The target was a bacterial methylated-DNA--protein-cysteine methyltransferase.

Target sequence: MIPTLFYTTTSSPLGGITLVASEKGLAGLYLEGQKHWPKDAHLWLRQDDTTRFDPALHALAKYFMGKRLDFDLPLDLVTGTAFQQQVWQALQEIPAGQTWTYGQLAERLGTPAAVRAIGAAVGRNPLSIIIPCHRVIGSSGSLTGYAGGLERKQWLLEHEGVTLPMS

Starting nanobody, numbered sequentially along the chain: QVQLVESGGGLVQAGGSLRLSCAASGFTVSSKAMHWYRQAPGKEREWVAAILSLGGSTHYADSVKGRFTISRDNAKNTVYLQMNSLKPEDTAVYYCNVGLRRSDGTTRHYWGQGTQVTVSS

The predicted pose of the binder on its target:
């Protein structure tokens, strides 16, 4: 079942952002040019002059000003598999200014043998920034990957006060 | 204690240039992302530019791309914003900003007092 989805766009320090919502909550946040853009995006209905996106837009503004670095918004994750939803929910437990390794995330999920599958689910996060997949790094401290690109991942982590290794 | 002090603002005609400075103390500017923000009268503070610690990559709001340049001088522990081709829409108080992790594990963003930039038509 594919719910009716609405979208709007806004600018940000990371470039253009597309916000997507259903009647139940925020369903997507996509960074301009990122990987894994949904195939059905052409079906989304644009809504720029409604109150639907106001809570998300206000939360993003506060995030980028550094006033609040975590989110508390109603989310609609129904487009993900049950496994993906479990991964995405666990990501929300990582506080701003902290990072987990993929192994730590797997351990939190009770599936330490499934690190590759967890990494794949992390990469398919439908809500960049709000679900903080950028806070998951390799065991050596490497950034490894990010659907929006490693420069954006670095931006987010440093904005959140994470100290990254010297170049 | 962390402190950020902006300077270099002033009155300039449209098309002119200014260079803002942000002198930092209590931390090393090269180890953190440093940001410039601005706030026009009656508007919310908006992000303008960033320089990241790793690799020194720079990022800009669309409204200032190609006109503004962020840089830093590690020896002086200072960040700069070179503003060229100024427009009346650039009129604002400009703030320097850094996010630092505190001992309790939370992150706090610190701000300077700001420096006024006024661009006349």
């Amino acid at each position: 079942m594919i719910p009716t989805l609405f979208y709007t766009t806004t600018s940000s320090p990371l470039g253009g952002i597309t916000l997507v919502a259903s009647e139940k909550g925020l369903a997507g946040l996509y960074l301009e040019g990122q990987k894994h853009w949904p195939k059905d995006a052409h079906l989304w209905l644009r809504q720029d002059d409604t109150t639907r996106f106001d809570p998300a837009l206000h939360a993003l503004a506060k995030y980028f000003m550094g006033k609040r670095l975590d989110f508390d918004l109603p989310l609609d994750l129904v487009t993900g598999t049950a496994f993906q939803q479990q991964v995405w929910q666990a990501l929300q437990e990582i506080p701003a200014g902290q990072t987990w390794t993929y192994g730590q995330l797997a351990e939190r999920l009770g599936t330490p043998a499934a690190v590759r599958a967890i990494g794949a689910a992390v990469g398919r996060n439908p809500l960049s920034i709000i679900i903080p997949c950028h806070r998951v790094i390799g065991s050596s401290g490497s950034l490894t990957g990010y659907a929006g690109g490693l420069e954006r991942k670095q931006w987010l982590l440093e904005h959140e006060g994470v100290t990254l290794p010297m170049s | 204690q962390v402190q950020l002090v902006e300077s270099g603002g002033g009155l300039v005609q449209a098309g002119g240039s200014l260079r803002l400075s942000c002198a930092a103390s209590g931390f090393t500017v090269s180890s953190k992302a440093m940001h410039w923000y601005r706030q026009a009268p009656g508007k919310e503070r908006e992000w303008v530019a960033a320089i990241l610690s790793l690799g020194g990559s720079t990022h800009y709001a669309d409204s200032v791309k190609g006109r503004f340049t962020i840089s830093r001088d590690n020896a002086k522990n200072t960040v700069y914003l070179q503003m060229n081709s100024l427009k009346p829409e650039d009129t604002a108080v400009y703030y320097c900003n850094v996010g630092l992790r505190r001992s309790d594990g939370t992150t706090r963003h610190y701000w300077g007092q700001g420096t006024q930039v006024t661009v006349s038509s």

All structures and binding outcomes described here were predicted by calculation, and none was measured.

The first variant, T107→L + H109→E, ranked worse than the starting nanobody. In CDR3, T107 had rested against target L69 and E160, and H109 against target G66 and H159. Each also formed a hydrogen bond to the target backbone, at E160 and H159 respectively. The variant gave no reliable bound model. Disruption of these bonds was a plausible cause, but neither replacement could be blamed individually.

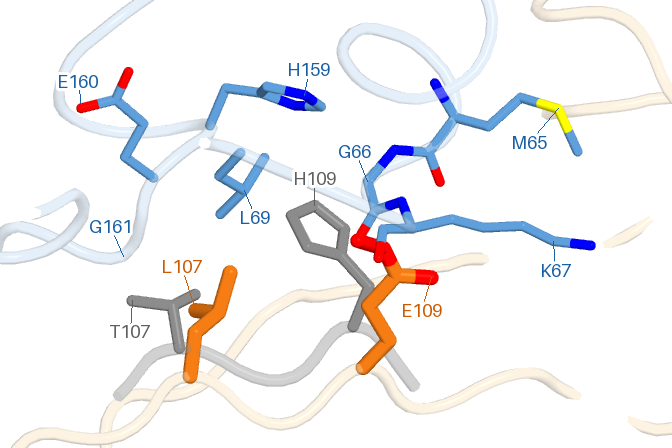
T107→L + H109→E near target G66, L69, H159 and E160, with old side chains in gray, new ones in orange and target residues in blue. Only one of the repeated predictions is pictured each time, with dashes for its possible hydrogen bonds; only those that persist from model to model count as bonds in the text.

K32→Q + S57→L was favored by the calculation and became the working design. In CDR1, glutamine gave up the lysine's hydrogen bond to target T163 and only grazed target E158. In CDR2, leucine packed against target E151, which serine had scarcely reached. Covering the methylene groups of that glutamate may have helped, although the two effects were not separated.

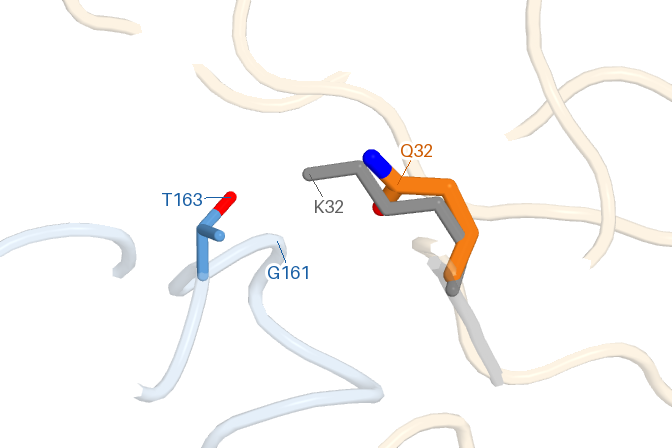
K32→Q beside target G161 and T163.

With L52→W + R101→Y, the nanobody ranked far worse than the working design. L52 in CDR2 had lain against Q154 and W155 of a target helix, while R101 in CDR3 touched target G97 and hydrogen-bonded to its backbone. The variant could not be placed with confidence, so crowding by tryptophan and loss of the arginine's bond both remained conjectures.

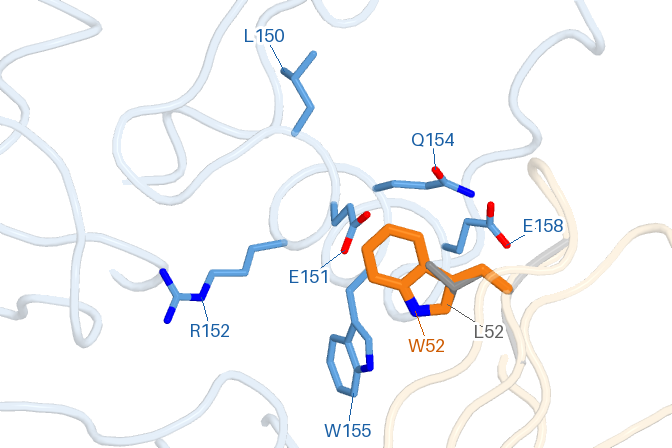
L52→W, overlaid on the earlier design's pose, near target Q154, W155 and E158.

The single replacement T107→R was strongly disfavored. Threonine had fitted against target L69 and E160 while bonding to the backbone of the latter, and no dependable complex emerged with arginine. A positive charge might seem suited to a nearby glutamate, but this site appeared to reward a short polar group held close to the main chain.

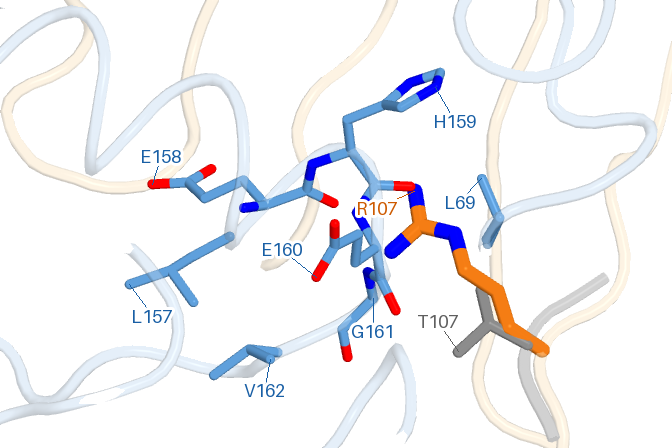
T107→R, overlaid on the earlier design's pose, near target L69, H159 and E160.

L52→I also ranked far worse. Leucine had packed against target Q154 and W155, whereas its isomer yielded no convincing binding arrangement. Since the two have the same size and similar hydrophobicity, shape was the likely issue: isoleucine branches nearer the backbone and may have fitted poorly against the helix.

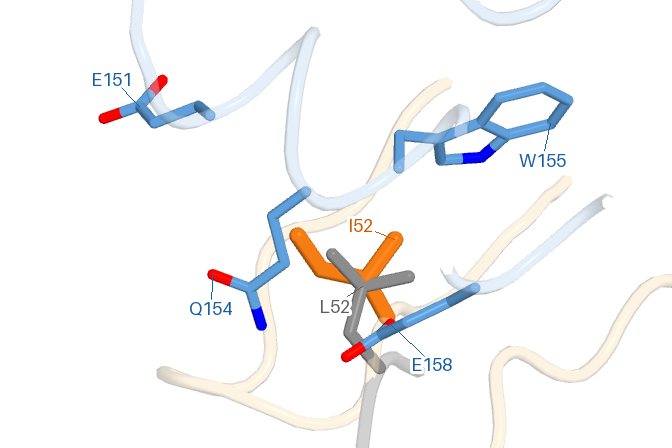
L52→I among target E151, Q154, W155 and E158.

Q32→H ranked better and was carried forward alongside L57. Both glutamine and histidine made only glancing contact with target E158 from this CDR1 position, so the contacts did not explain the gain.

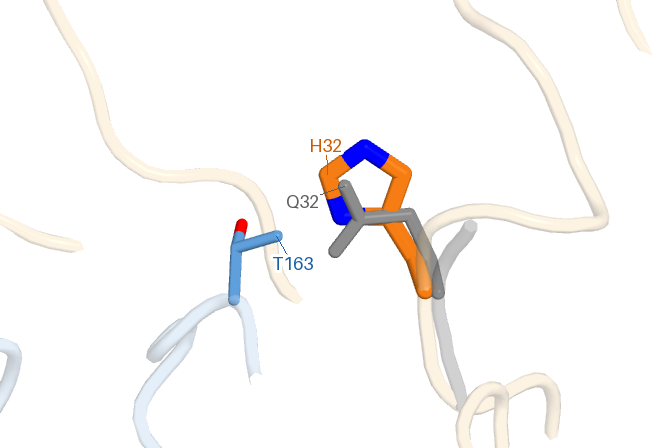
Q32→H beside target T163.

For N97→R, at the base of CDR3, the ranking was far worse. Asparagine had only brushed target M65, and arginine reached out to hydrogen-bond with target H159. The nanobody's H109, however, lost both its packing and its backbone bond at H159, bonding instead to the backbone of target G66. The new interaction seemed to have displaced a more valuable one made by a neighbor.

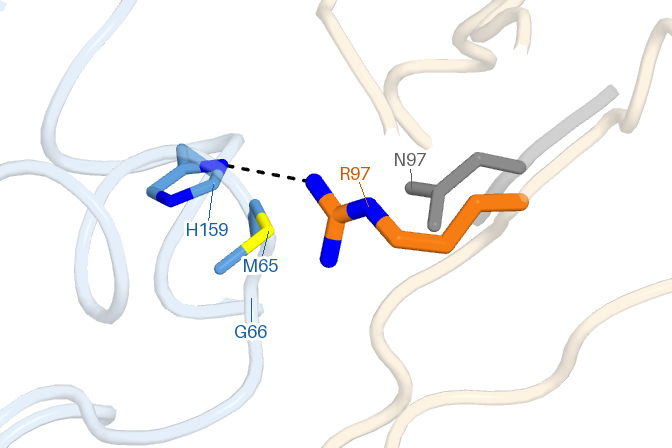
N97→R near target M65, G66 and H159.

H59→F was strongly favored by the calculation and joined the working design. In the preceding model, this CDR2 histidine packed only against target W155, while phenylalanine engaged both W155 and E151. A larger, nonpolar ring probably made a better partner for the indole and the aliphatic part of the glutamate, at less cost in shedding water. The gain came despite the loss of a hydrogen bond between the backbone of nanobody L54 and target E158.

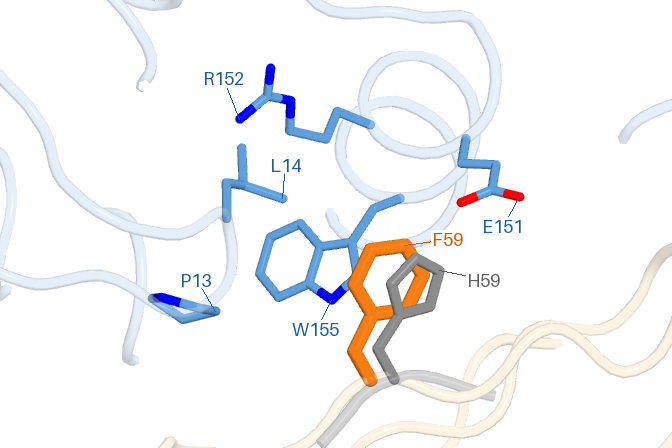
H59→F near target P13, E151, R152 and W155.

The variant carrying L52→K ranked far below this new working design. Leucine's fit against target Q154 and W155 gave way to a complex too uncertain to interpret. Although target E151 and E158 lay nearby, lysine presumably offered too little to offset burying a charge and losing a branched hydrocarbon surface.

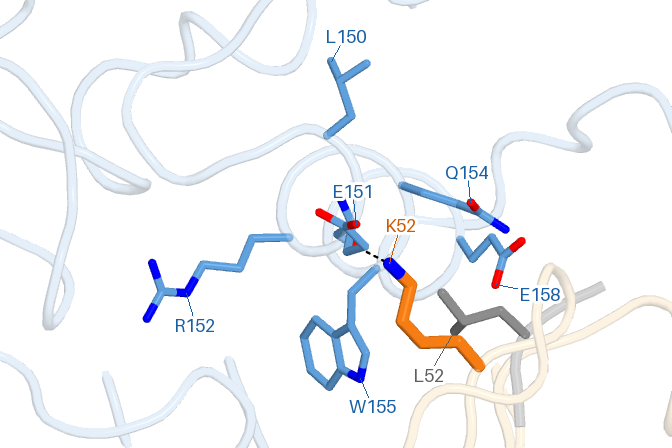
L52→K among target E151, Q154, W155 and E158.

L52→I + F59→V was heavily disfavored. Both original CDR2 residues had leaned on target W155, with L52 also meeting target Q154 and F59 meeting target E151, and the variant had no trustworthy bound model. Valine may have been too short to replace the ring, but isoleucine at 52 had already been damaging alone, leaving valine's share unknown.

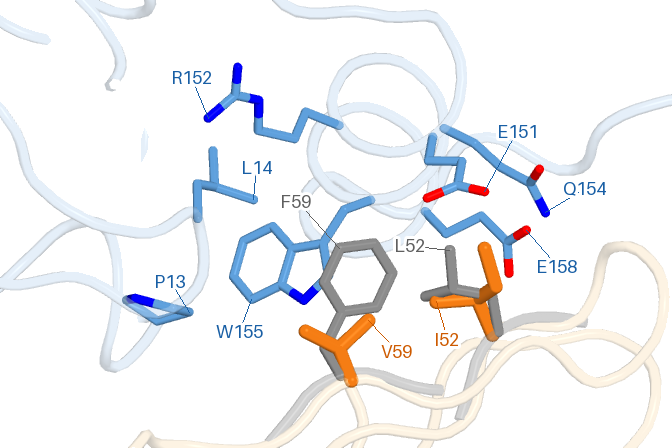
L52→I + F59→V, overlaid on the earlier design's pose, near target E151, Q154 and W155.

Combining H32→K + R101→E produced a much worse ranking. Lysine recovered its hydrogen bond to target T163, while glutamate lost the arginine's bond to the backbone of target G97 and merely skimmed target G97 and G161. A carboxylate cannot donate a hydrogen bond to a backbone carbonyl, which could account for some of the decline. The variant also removed the favored H32, so either replacement may have contributed.

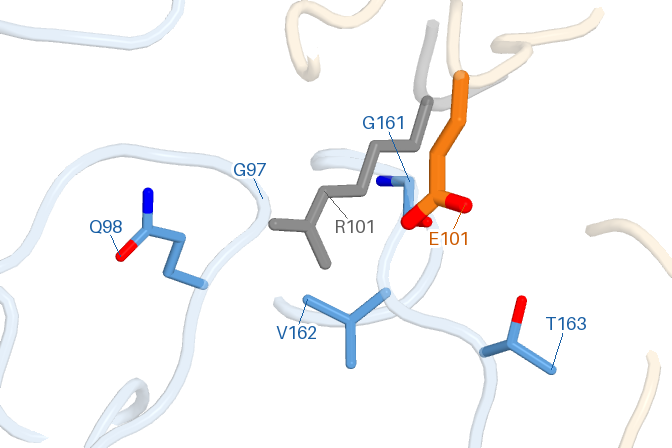
R101→E near target G97, Q98 and G161.

H109→G ranked far worse than the working design. Without a side chain, this CDR3 position kept only a faint contact with target G66 and lost its packing and backbone bond at target H159. Elsewhere, nanobody W47 gained contact with target W155, and a backbone hydrogen bond to target E158 was lost from nanobody A33 and regained by L54. These adjustments apparently could not make up for the missing imidazole, and glycine may also have loosened the loop.

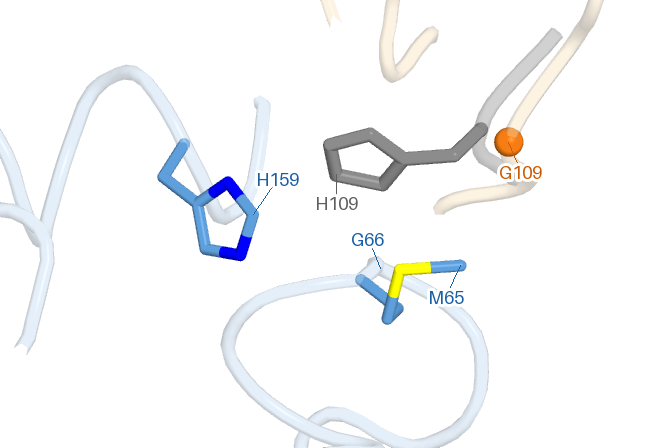
H109→G beside target M65, G66 and H159.

L52→E was sharply disfavored by the calculation. As with the other replacements of this leucine, no credible complex took the place of its packing against target Q154 and W155. Repulsion from target E151 and E158 was possible, but the similar results with neutral and positive side chains suggested that the loss of leucine's particular shape mattered more.

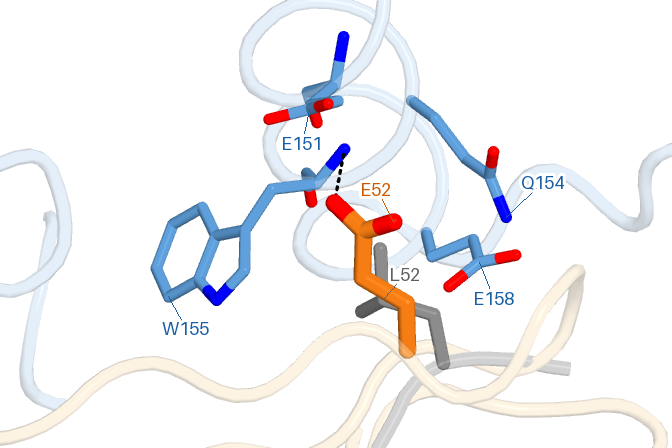
L52→E among target E151, Q154, W155 and E158.

The pair L54→F + T107→N ranked much worse. In CDR2, phenylalanine preserved the backbone hydrogen bond to target Q154 but packed against target Q154 and L164, where leucine had covered L164, P165 and M166. In CDR3, asparagine stayed against target L69 but lost both interactions with target E160, bonding instead to the backbone of target A96. This variant alone could not show which rearrangement was costly.

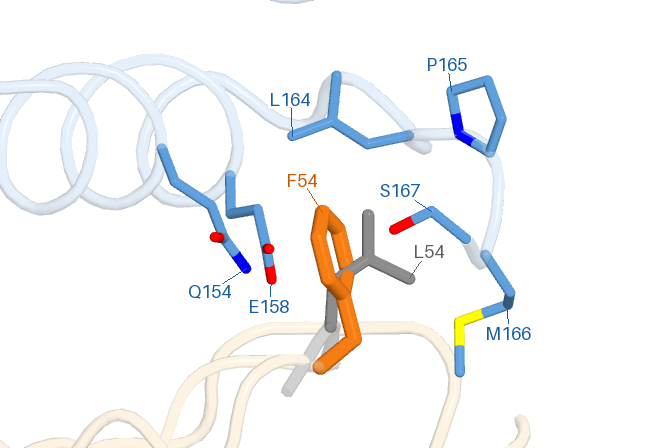
L54→F in the double variant, near target Q154, L164, P165 and M166.

On its own, L54→F ranked about level with the working design and was not adopted. The backbone bond to target Q154 persisted, and the ring lay against target Q154, L164 and P165, giving up leucine's contact with M166. This site thus tolerated either hydrophobic side chain, which pointed to T107→N, alone or through the combination, as the likely source of the preceding decline.

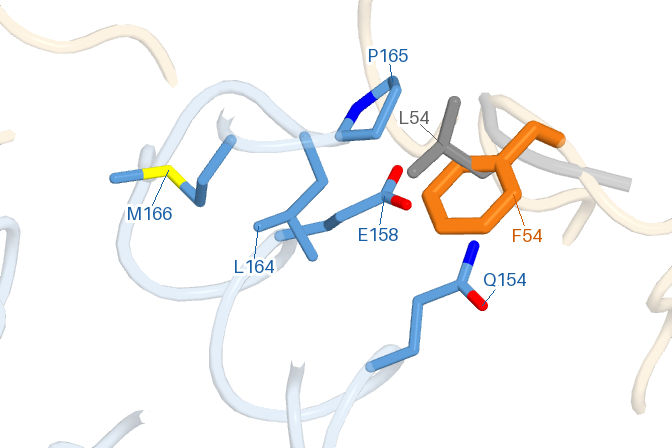
L54→F alone, near target Q154, E158, L164, P165 and M166.

The best design overall carried K32→H + S57→L + H59→F. It ranked far better than the starting nanobody, and its interface was predicted with confidence.

Final sequence: QVQLVESGGGLVQAGGSLRLSCAASGFTVSSHAMHWYRQAPGKEREWVAAILSLGGLTFYADSVKGRFTISRDNAKNTVYLQMNSLKPEDTAVYYCNVGLRRSDGTTRHYWGQGTQVTVSS

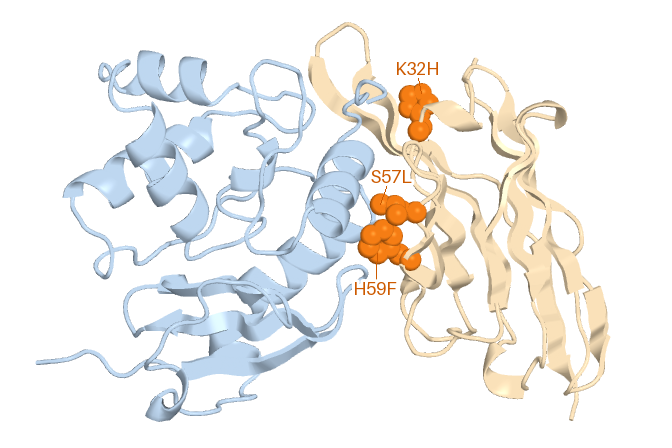
The whole final complex, with the target in pale blue, the nanobody in pale orange and side chains that differ from the start as orange spheres.

Against this target, the predictions favored a closely fitted, nonpolar CDR2 surface over the helix bearing E151, Q154 and W155. That meant phenylalanine at nanobody position 59, the clearest single gain, and leucine at 52, where even isoleucine was disfavored. Position 54 accepted leucine or phenylalanine against the target's C-terminal loop. Leucine at 57 was supported only as part of a pair, and histidine was preferred to glutamine at 32 for no evident structural reason.

In CDR3, the predictions favored side chains able to hydrogen-bond to the target backbone: threonine at 107 for target E160, histidine at 109 for target H159 and, less certainly, arginine at 101 for target G97. The rest of the modelled interface was never varied, with nanobody A33 and S53 bonding to target E158, H35 and W47 meeting target W155 and P13 respectively, and framework Y37, R45 and W111 surrounding target M65. The changes to avoid, by these calculations, were a new shape or charge at 52, arginine at 97 or 107, and removal of the side chain at 109.